The surface of GrpE covered by this binder was mostly helical, with exposed hydrophobic side chains bordered by charged ones and a few strands alongside. GrpE is the nucleotide exchange factor for the bacterial chaperone DnaK. All structures and binding effects described here came from computation, and none was measured at the bench.

Target sequence, from Pseudomonadota: MNDKDKNGHQEQEQALDDAVEEMNSEQDDSAEVDVEKLQAELAEAKEKFVRAHAEMENVRRRADNEVSKARKFAIEKFAAELLPVKDSLELASSVEIADDNAEALEKMREGLELTLKMLEKAFEKFNVEELNPAAGEQLDPEAHQAMGTMESDEHEHNQVVNVVQKGYRLNDRLLRPAMVMVARKSG

Starting binder: MSEERREAIRRVRREMREAKRELRRAEEELEEADGDDFEEALLRLVDAMRNLSALMAEYLRLA

Predicted complex (target, then binder):
């Protein structure tokens, strides 16, 4: 190989380097330069990976903190709506009752009714929907649960006769189905 | 009124007074609770409210 002259030596060496590079690229000066370049690129890629991984961990940690904060705020807001309900219940319980005092008993009853209304308003503010089907309404398996049947002249088979226990839904999630009795066809 | 019914009324009155004290304690604990204990304190408040309301309903039935 003529290594002294630029024209002949480089053109022949370049042709040989192209051929050898396809078959054995690690053995000439280009291979040594290529290895060092590849090692630098590998180091840069590893550094980018470590940095990206650390950033992902920071984003994950920040997201976890935001979820925790949102949960705590939601619980605190619900508690704030419950405190007036507790106050009303406590007030109703403070009515002094003697055995013969019908007025005091009625005041306690009225206090409990007011307390229930306040709780229903708190439920409404938090999107807790009451499930209380009317008599004659068709049983809805997604919102109701039949506890049993009753013979009825006024209702068709599987229509609600009465509600034993109201159900509740939070947004689209069923918390508890309405427990109902349904009509049975008279034989 | 039977003596049995009168004794039941006296018992429920005592239990209502204790339930009211528990309700007041539960509220105080909720006001003092920080973030780690707040949810547990809230559940105790709800339990106290449930107990008191059940006793009041029993009292109204007996009386």

The binder had two helices and 63 residues, so any higher residue number below belongs to the target. Its second helix laid F38, L42, M49, L52, M56, Y59 and L60 along GrpE, while the first made mainly polar contacts.

The first mutant, L to A at position 23, was predicted to bind far worse than the start. The leucine had rested against target K86, and with alanine the binder could not be placed reliably. A methyl group was probably too small to fill that space.

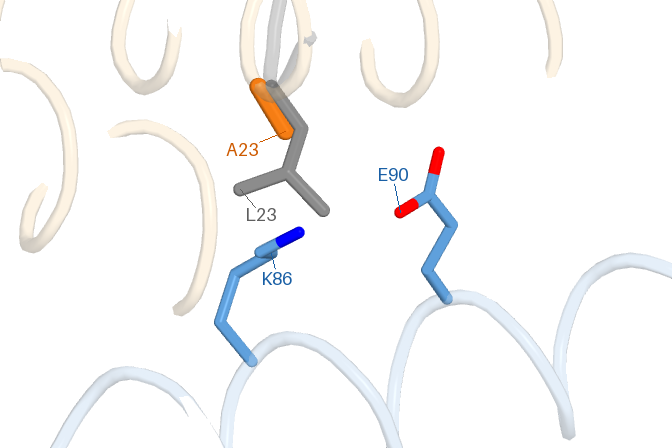
L to A at position 23, overlaid on the earlier pose near target K86 and E90, with the old side chain gray, the new one orange and target residues blue. Here and below, any dashes link polar atoms that lie close in one sampled model; a bond that most other predictions lack is treated as absent in the text.

Pairing E to H at position 39 with L to Y at position 52 ranked far below the start for predicted binding. E39 had formed a salt bridge with target R71 and touched I75, while L52 had met L89 and S93. No dependable pose emerged, and the lost charge, the bulkier ring or both could have been responsible.

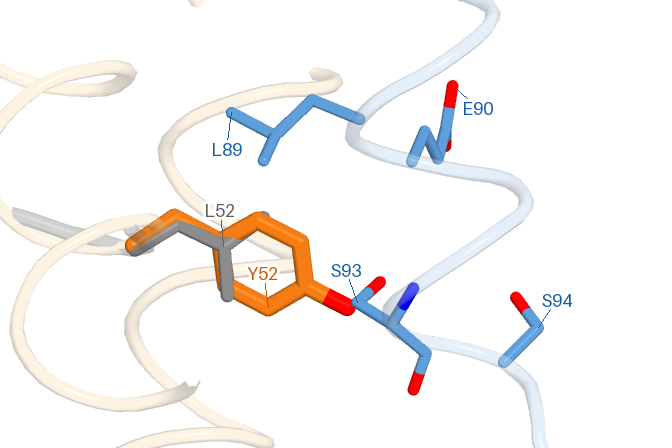
L to Y at position 52, overlaid on the earlier pose beside target L89, E90, S93 and S94.

For L to F at position 30, the computed effect on binding was strongly unfavorable. This first-helix leucine had only grazed target A79 and L83, yet phenylalanine left the pose uncertain. Such light contact did not explain so large a loss.

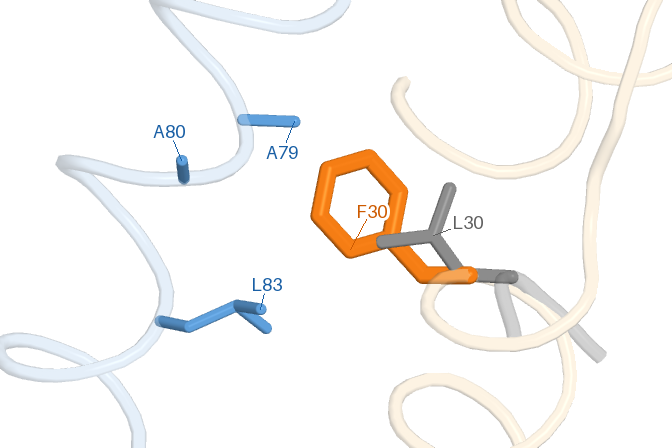
L to F at position 30, overlaid on the earlier pose near target A79, A80 and L83.

L to Q at position 52, on its own, made predicted binding far worse, with no convincing complex. It put a polar amide where leucine had covered target L89 and S93. Together with the tyrosine mutant, this was consistent with a preference for a modest-sized nonpolar side chain.

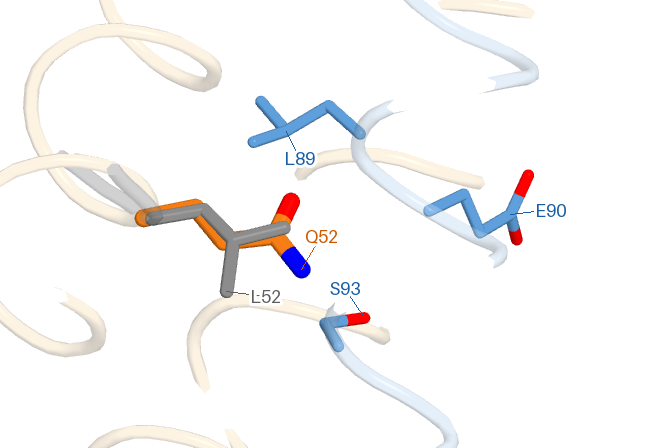
L to Q at position 52, overlaid on the earlier pose beside target L89, E90 and S93.

Compared with the start, still the best design so far, L to Y at position 23 ranked far lower for predicted binding. The leucine contact with target K86 gave way to an unsettled pose. Since alanine had also fared badly, the site seemed to need something close to leucine's size and shape.

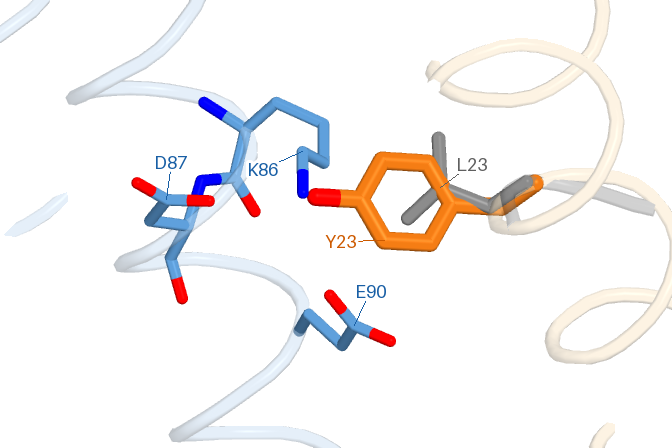
L to Y at position 23, overlaid on the earlier pose near target K86, D87 and E90.

The combination of E to H at position 27 and Y to F at position 59 was strongly favorable for predicted binding, and both substitutions were carried forward. E27 had formed a salt bridge with target K86 but also sat near the acidic D87 and E90. Histidine lay against L83 and K86, plausibly easing that repulsion. F59 kept tyrosine's contacts with target I97, L105 and M108, a greasy patch with little obvious use for a hydroxyl.

Elsewhere, binder E39 switched its salt bridge from R71 to R173, L42 reached F78, L43 reached Y168, and R24 lost its bridge to E90. Neither substitution was tested alone, so the credit could not be divided.

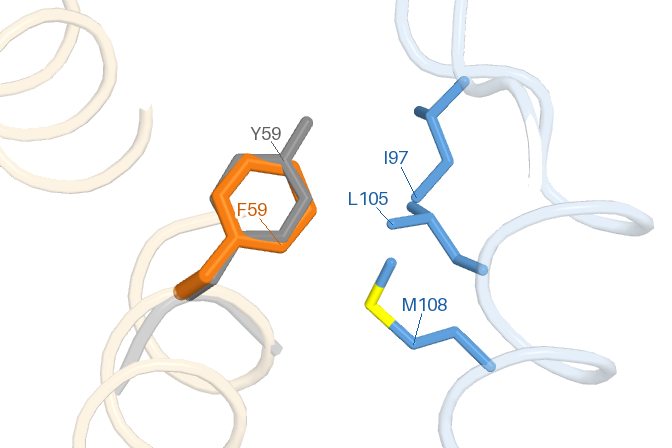
Y to F at position 59 among target I97, L105 and M108, with the old binder overlaid on the new pose.

On this new background, D to E at position 47 was predicted to make binding far worse. The aspartate had hydrogen-bonded to Q165 and formed a salt bridge with R176 on the target's strands. Glutamate kept the charge but gave no trustworthy pose, suggesting that one extra methylene spoiled the geometry.

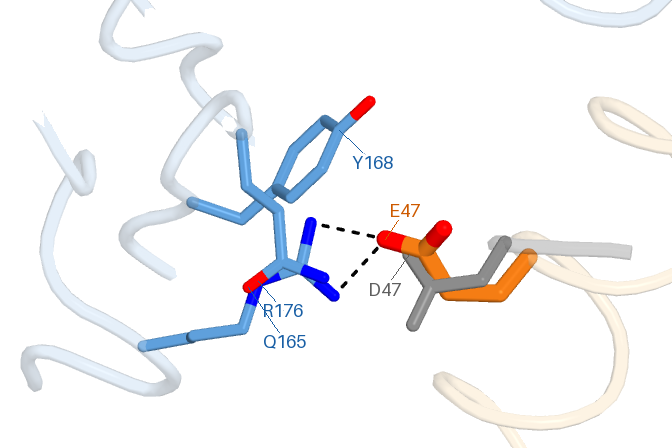
D to E at position 47, with target Q165, Y168 and R176.

Against the best design so far, R to Y at position 13 ranked far lower for modelled binding. Arginine had donated a hydrogen bond to the backbone of target I97, in a loop. The mutant had no well-defined placement, perhaps because a rigid ring could not reproduce arginine's flexible reach.

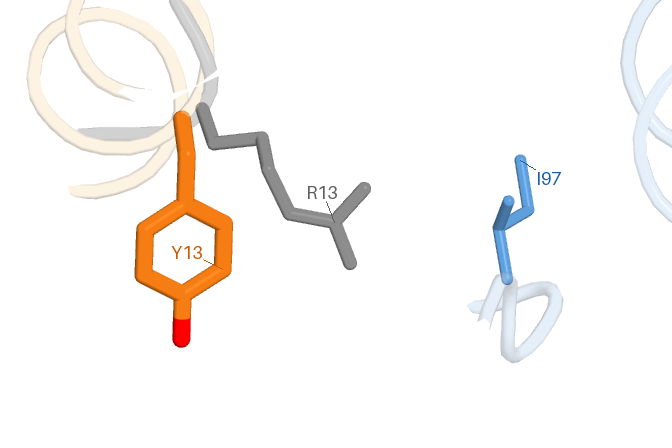
R to Y at position 13, overlaid on the earlier pose near target I97.

The predicted effect of L to E at position 43 was heavily unfavorable. Leucine had nestled against target Y168, L175 and R176, whereas glutamate held no consistent contact. The binder shifted, with E39 returning from R173 to R71. Despite the nearby arginine, this spot apparently called for nonpolar surface.

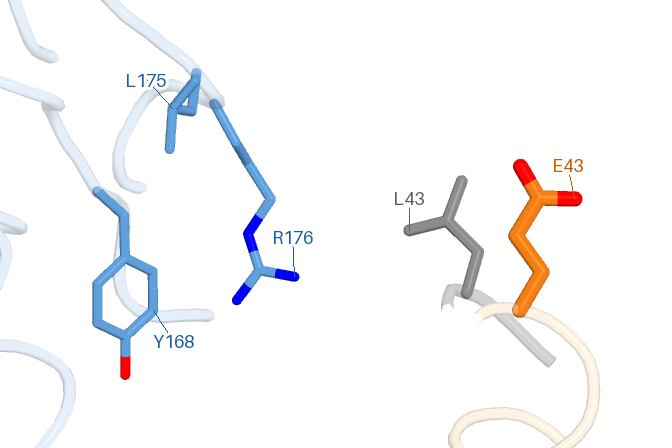
L to E at position 43, with target Y168, L175 and R176.

D to N at position 47 made computed binding far worse and left the pose unresolved. Asparagine was about the right size to reach target Q165 but lacked the charge to pair with R176. Read alongside the glutamate mutant, it implied that both length and charge mattered.

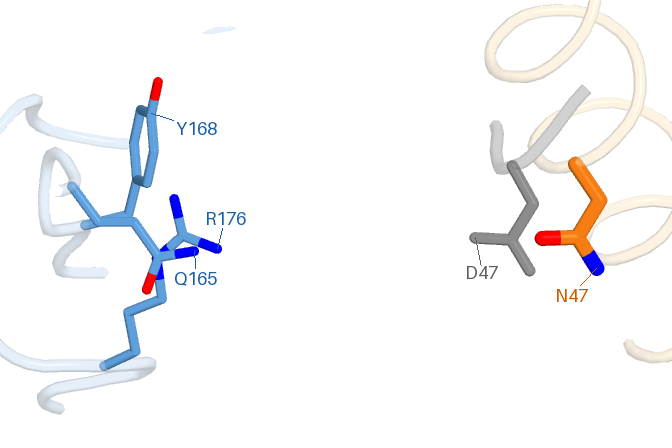
D to N at position 47, with target Q165, Y168 and R176.

S to I at position 53 ranked above the best design so far for predicted binding and was kept. Serine had scarcely reached target L89, L112 and L116, while isoleucine settled against all of them. It most likely filled a hydrophobic hollow that the small polar residue had left open.

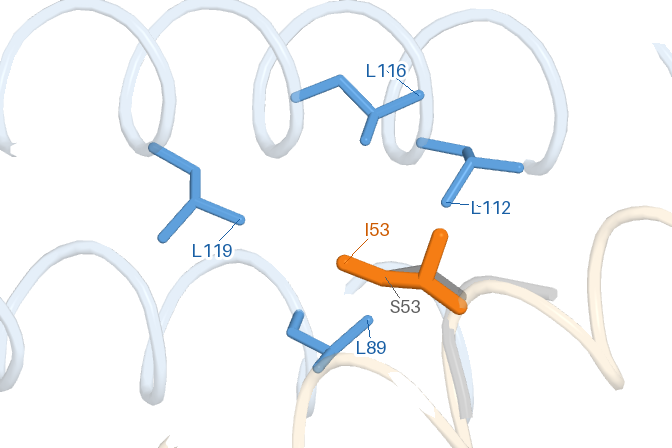
S to I at position 53, with target L89, L112, L116 and L119.

L to E at position 23 had a strongly unfavorable effect on predicted binding. By then the leucine touched target K86, L89 and E90, and replacing it again gave no reliable complex. Repulsion from E90 may have contributed, but the loss of leucine's fit better accounted for alanine, tyrosine and glutamate together.

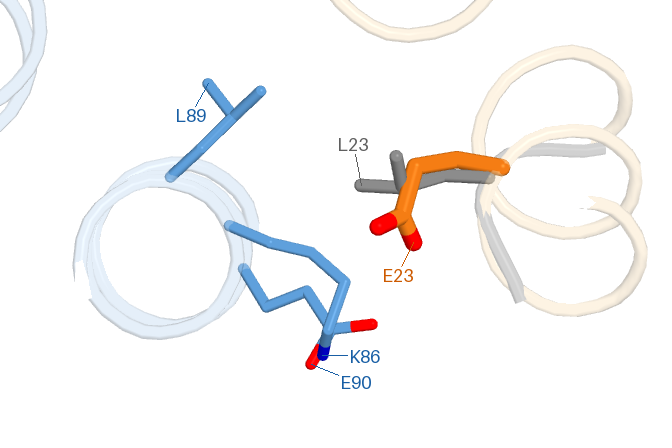
L to E at position 23, overlaid on the earlier pose beside target K86, L89 and E90.

With E to Q at position 39, the design was predicted to bind better, and the substitution was carried forward. Glutamine stayed against target I75 and L175 and traded the R173 salt bridge for a hydrogen bond to the L175 backbone, while binder L52 lost touch with S93. An amide can donate hydrogen bonds as a carboxylate cannot, which may have suited this strand.

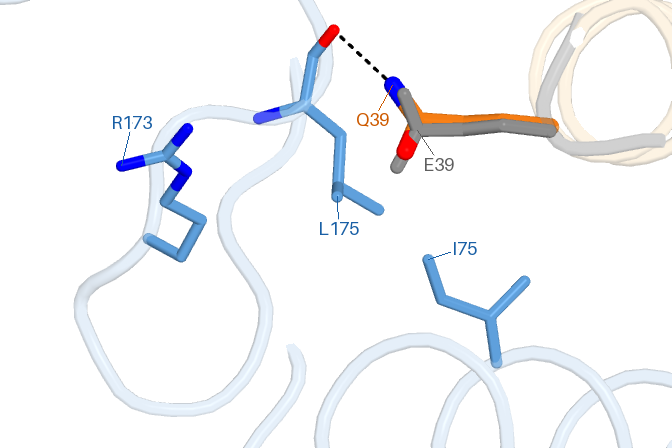
E to Q at position 39, with target I75, R173 and L175.

M to I at position 56 ranked about level with that design for predicted binding and was not adopted. Isoleucine retained target S93, M108 and L112 but gave up L89 and A92, as binder L52 regained S93. The position seemed to tolerate a shorter hydrophobic side chain.

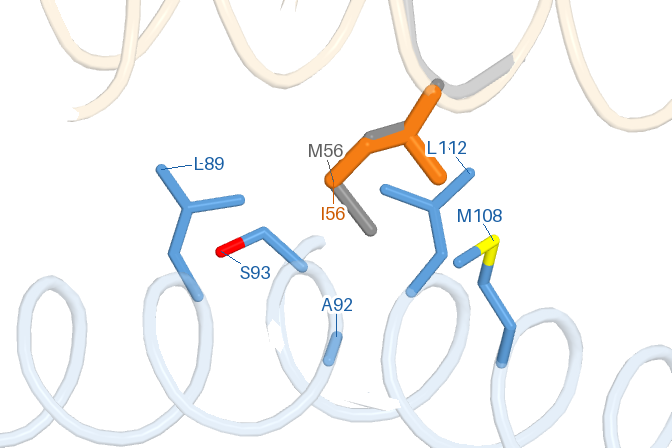
M to I at position 56, with target L89, A92, S93, M108 and L112.

F to M at position 59 was roughly neutral for computed binding, so phenylalanine stayed. The ring had sat against target I97, L105 and M108, whereas methionine only brushed I97 and M108. Binder L52 again picked up S93, and L23 lost L89. The contacts did not explain why the looser fit cost so little.

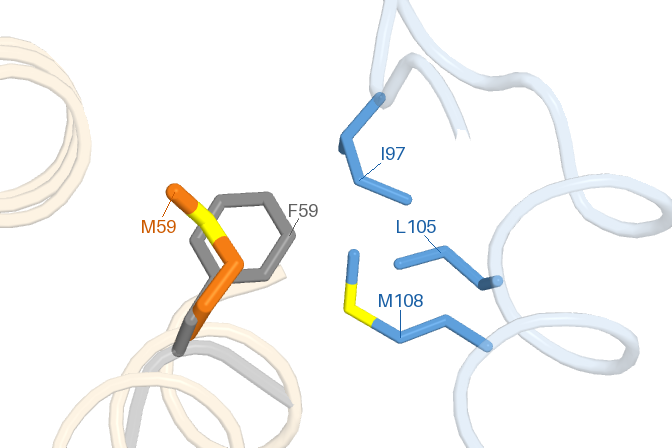
F to M at position 59, with target I97, L105 and M108.

Together, K to R at position 20 and L to M at position 42 made predicted binding worse, and neither was kept. Arginine preserved lysine's contact and backbone hydrogen bond with target S93, and methionine added L82 to leucine's F78 and A79. Other contacts appeared, including a hydrogen bond from binder Q39 to R71, but M49 lost K86 and R50 lost L119. Those losses may have outweighed the gains, though neither substitution could be singled out.

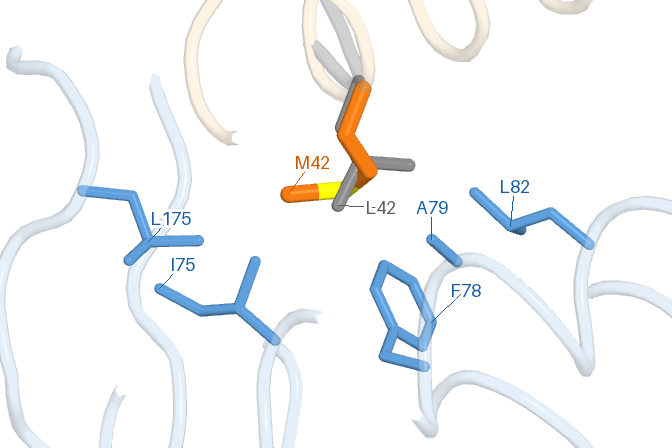
L to M at position 42, with target I75, F78, A79, L82 and L175.

The best design overall carried H27, Q39, I53 and F59, and was predicted to bind far better than the start, with a confidently modelled interface.

Its sequence: MSEERREAIRRVRREMREAKRELRRAHEELEEADGDDFQEALLRLVDAMRNLIALMAEFLRLA

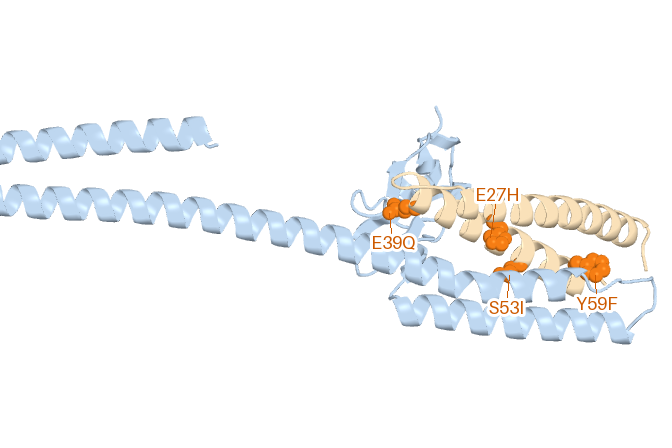
The whole final complex, with the target pale blue, the binder pale orange and side chains that differ from the start as orange spheres.

The predictions favored a hydrophobic binder face along the target's helices: leucine at 23 and 52, isoleucine at 53 against target L89, L112 and L116, and nonpolar residues at 56 and 59, where shape mattered less. Toward the strands, they favored leucine at 43, glutamine at 39 for the L175 backbone, and specifically aspartate at 47 for Q165 and R176. Arginine was preferred at 13 by the I97 loop, and histidine at 27 was supported only in combination with F59. The substitutions to avoid were shrinking or enlarging L23, putting polar or charged groups at 23, 43 or 52, introducing an aromatic ring at 13 or 30, and altering the length or charge of D47.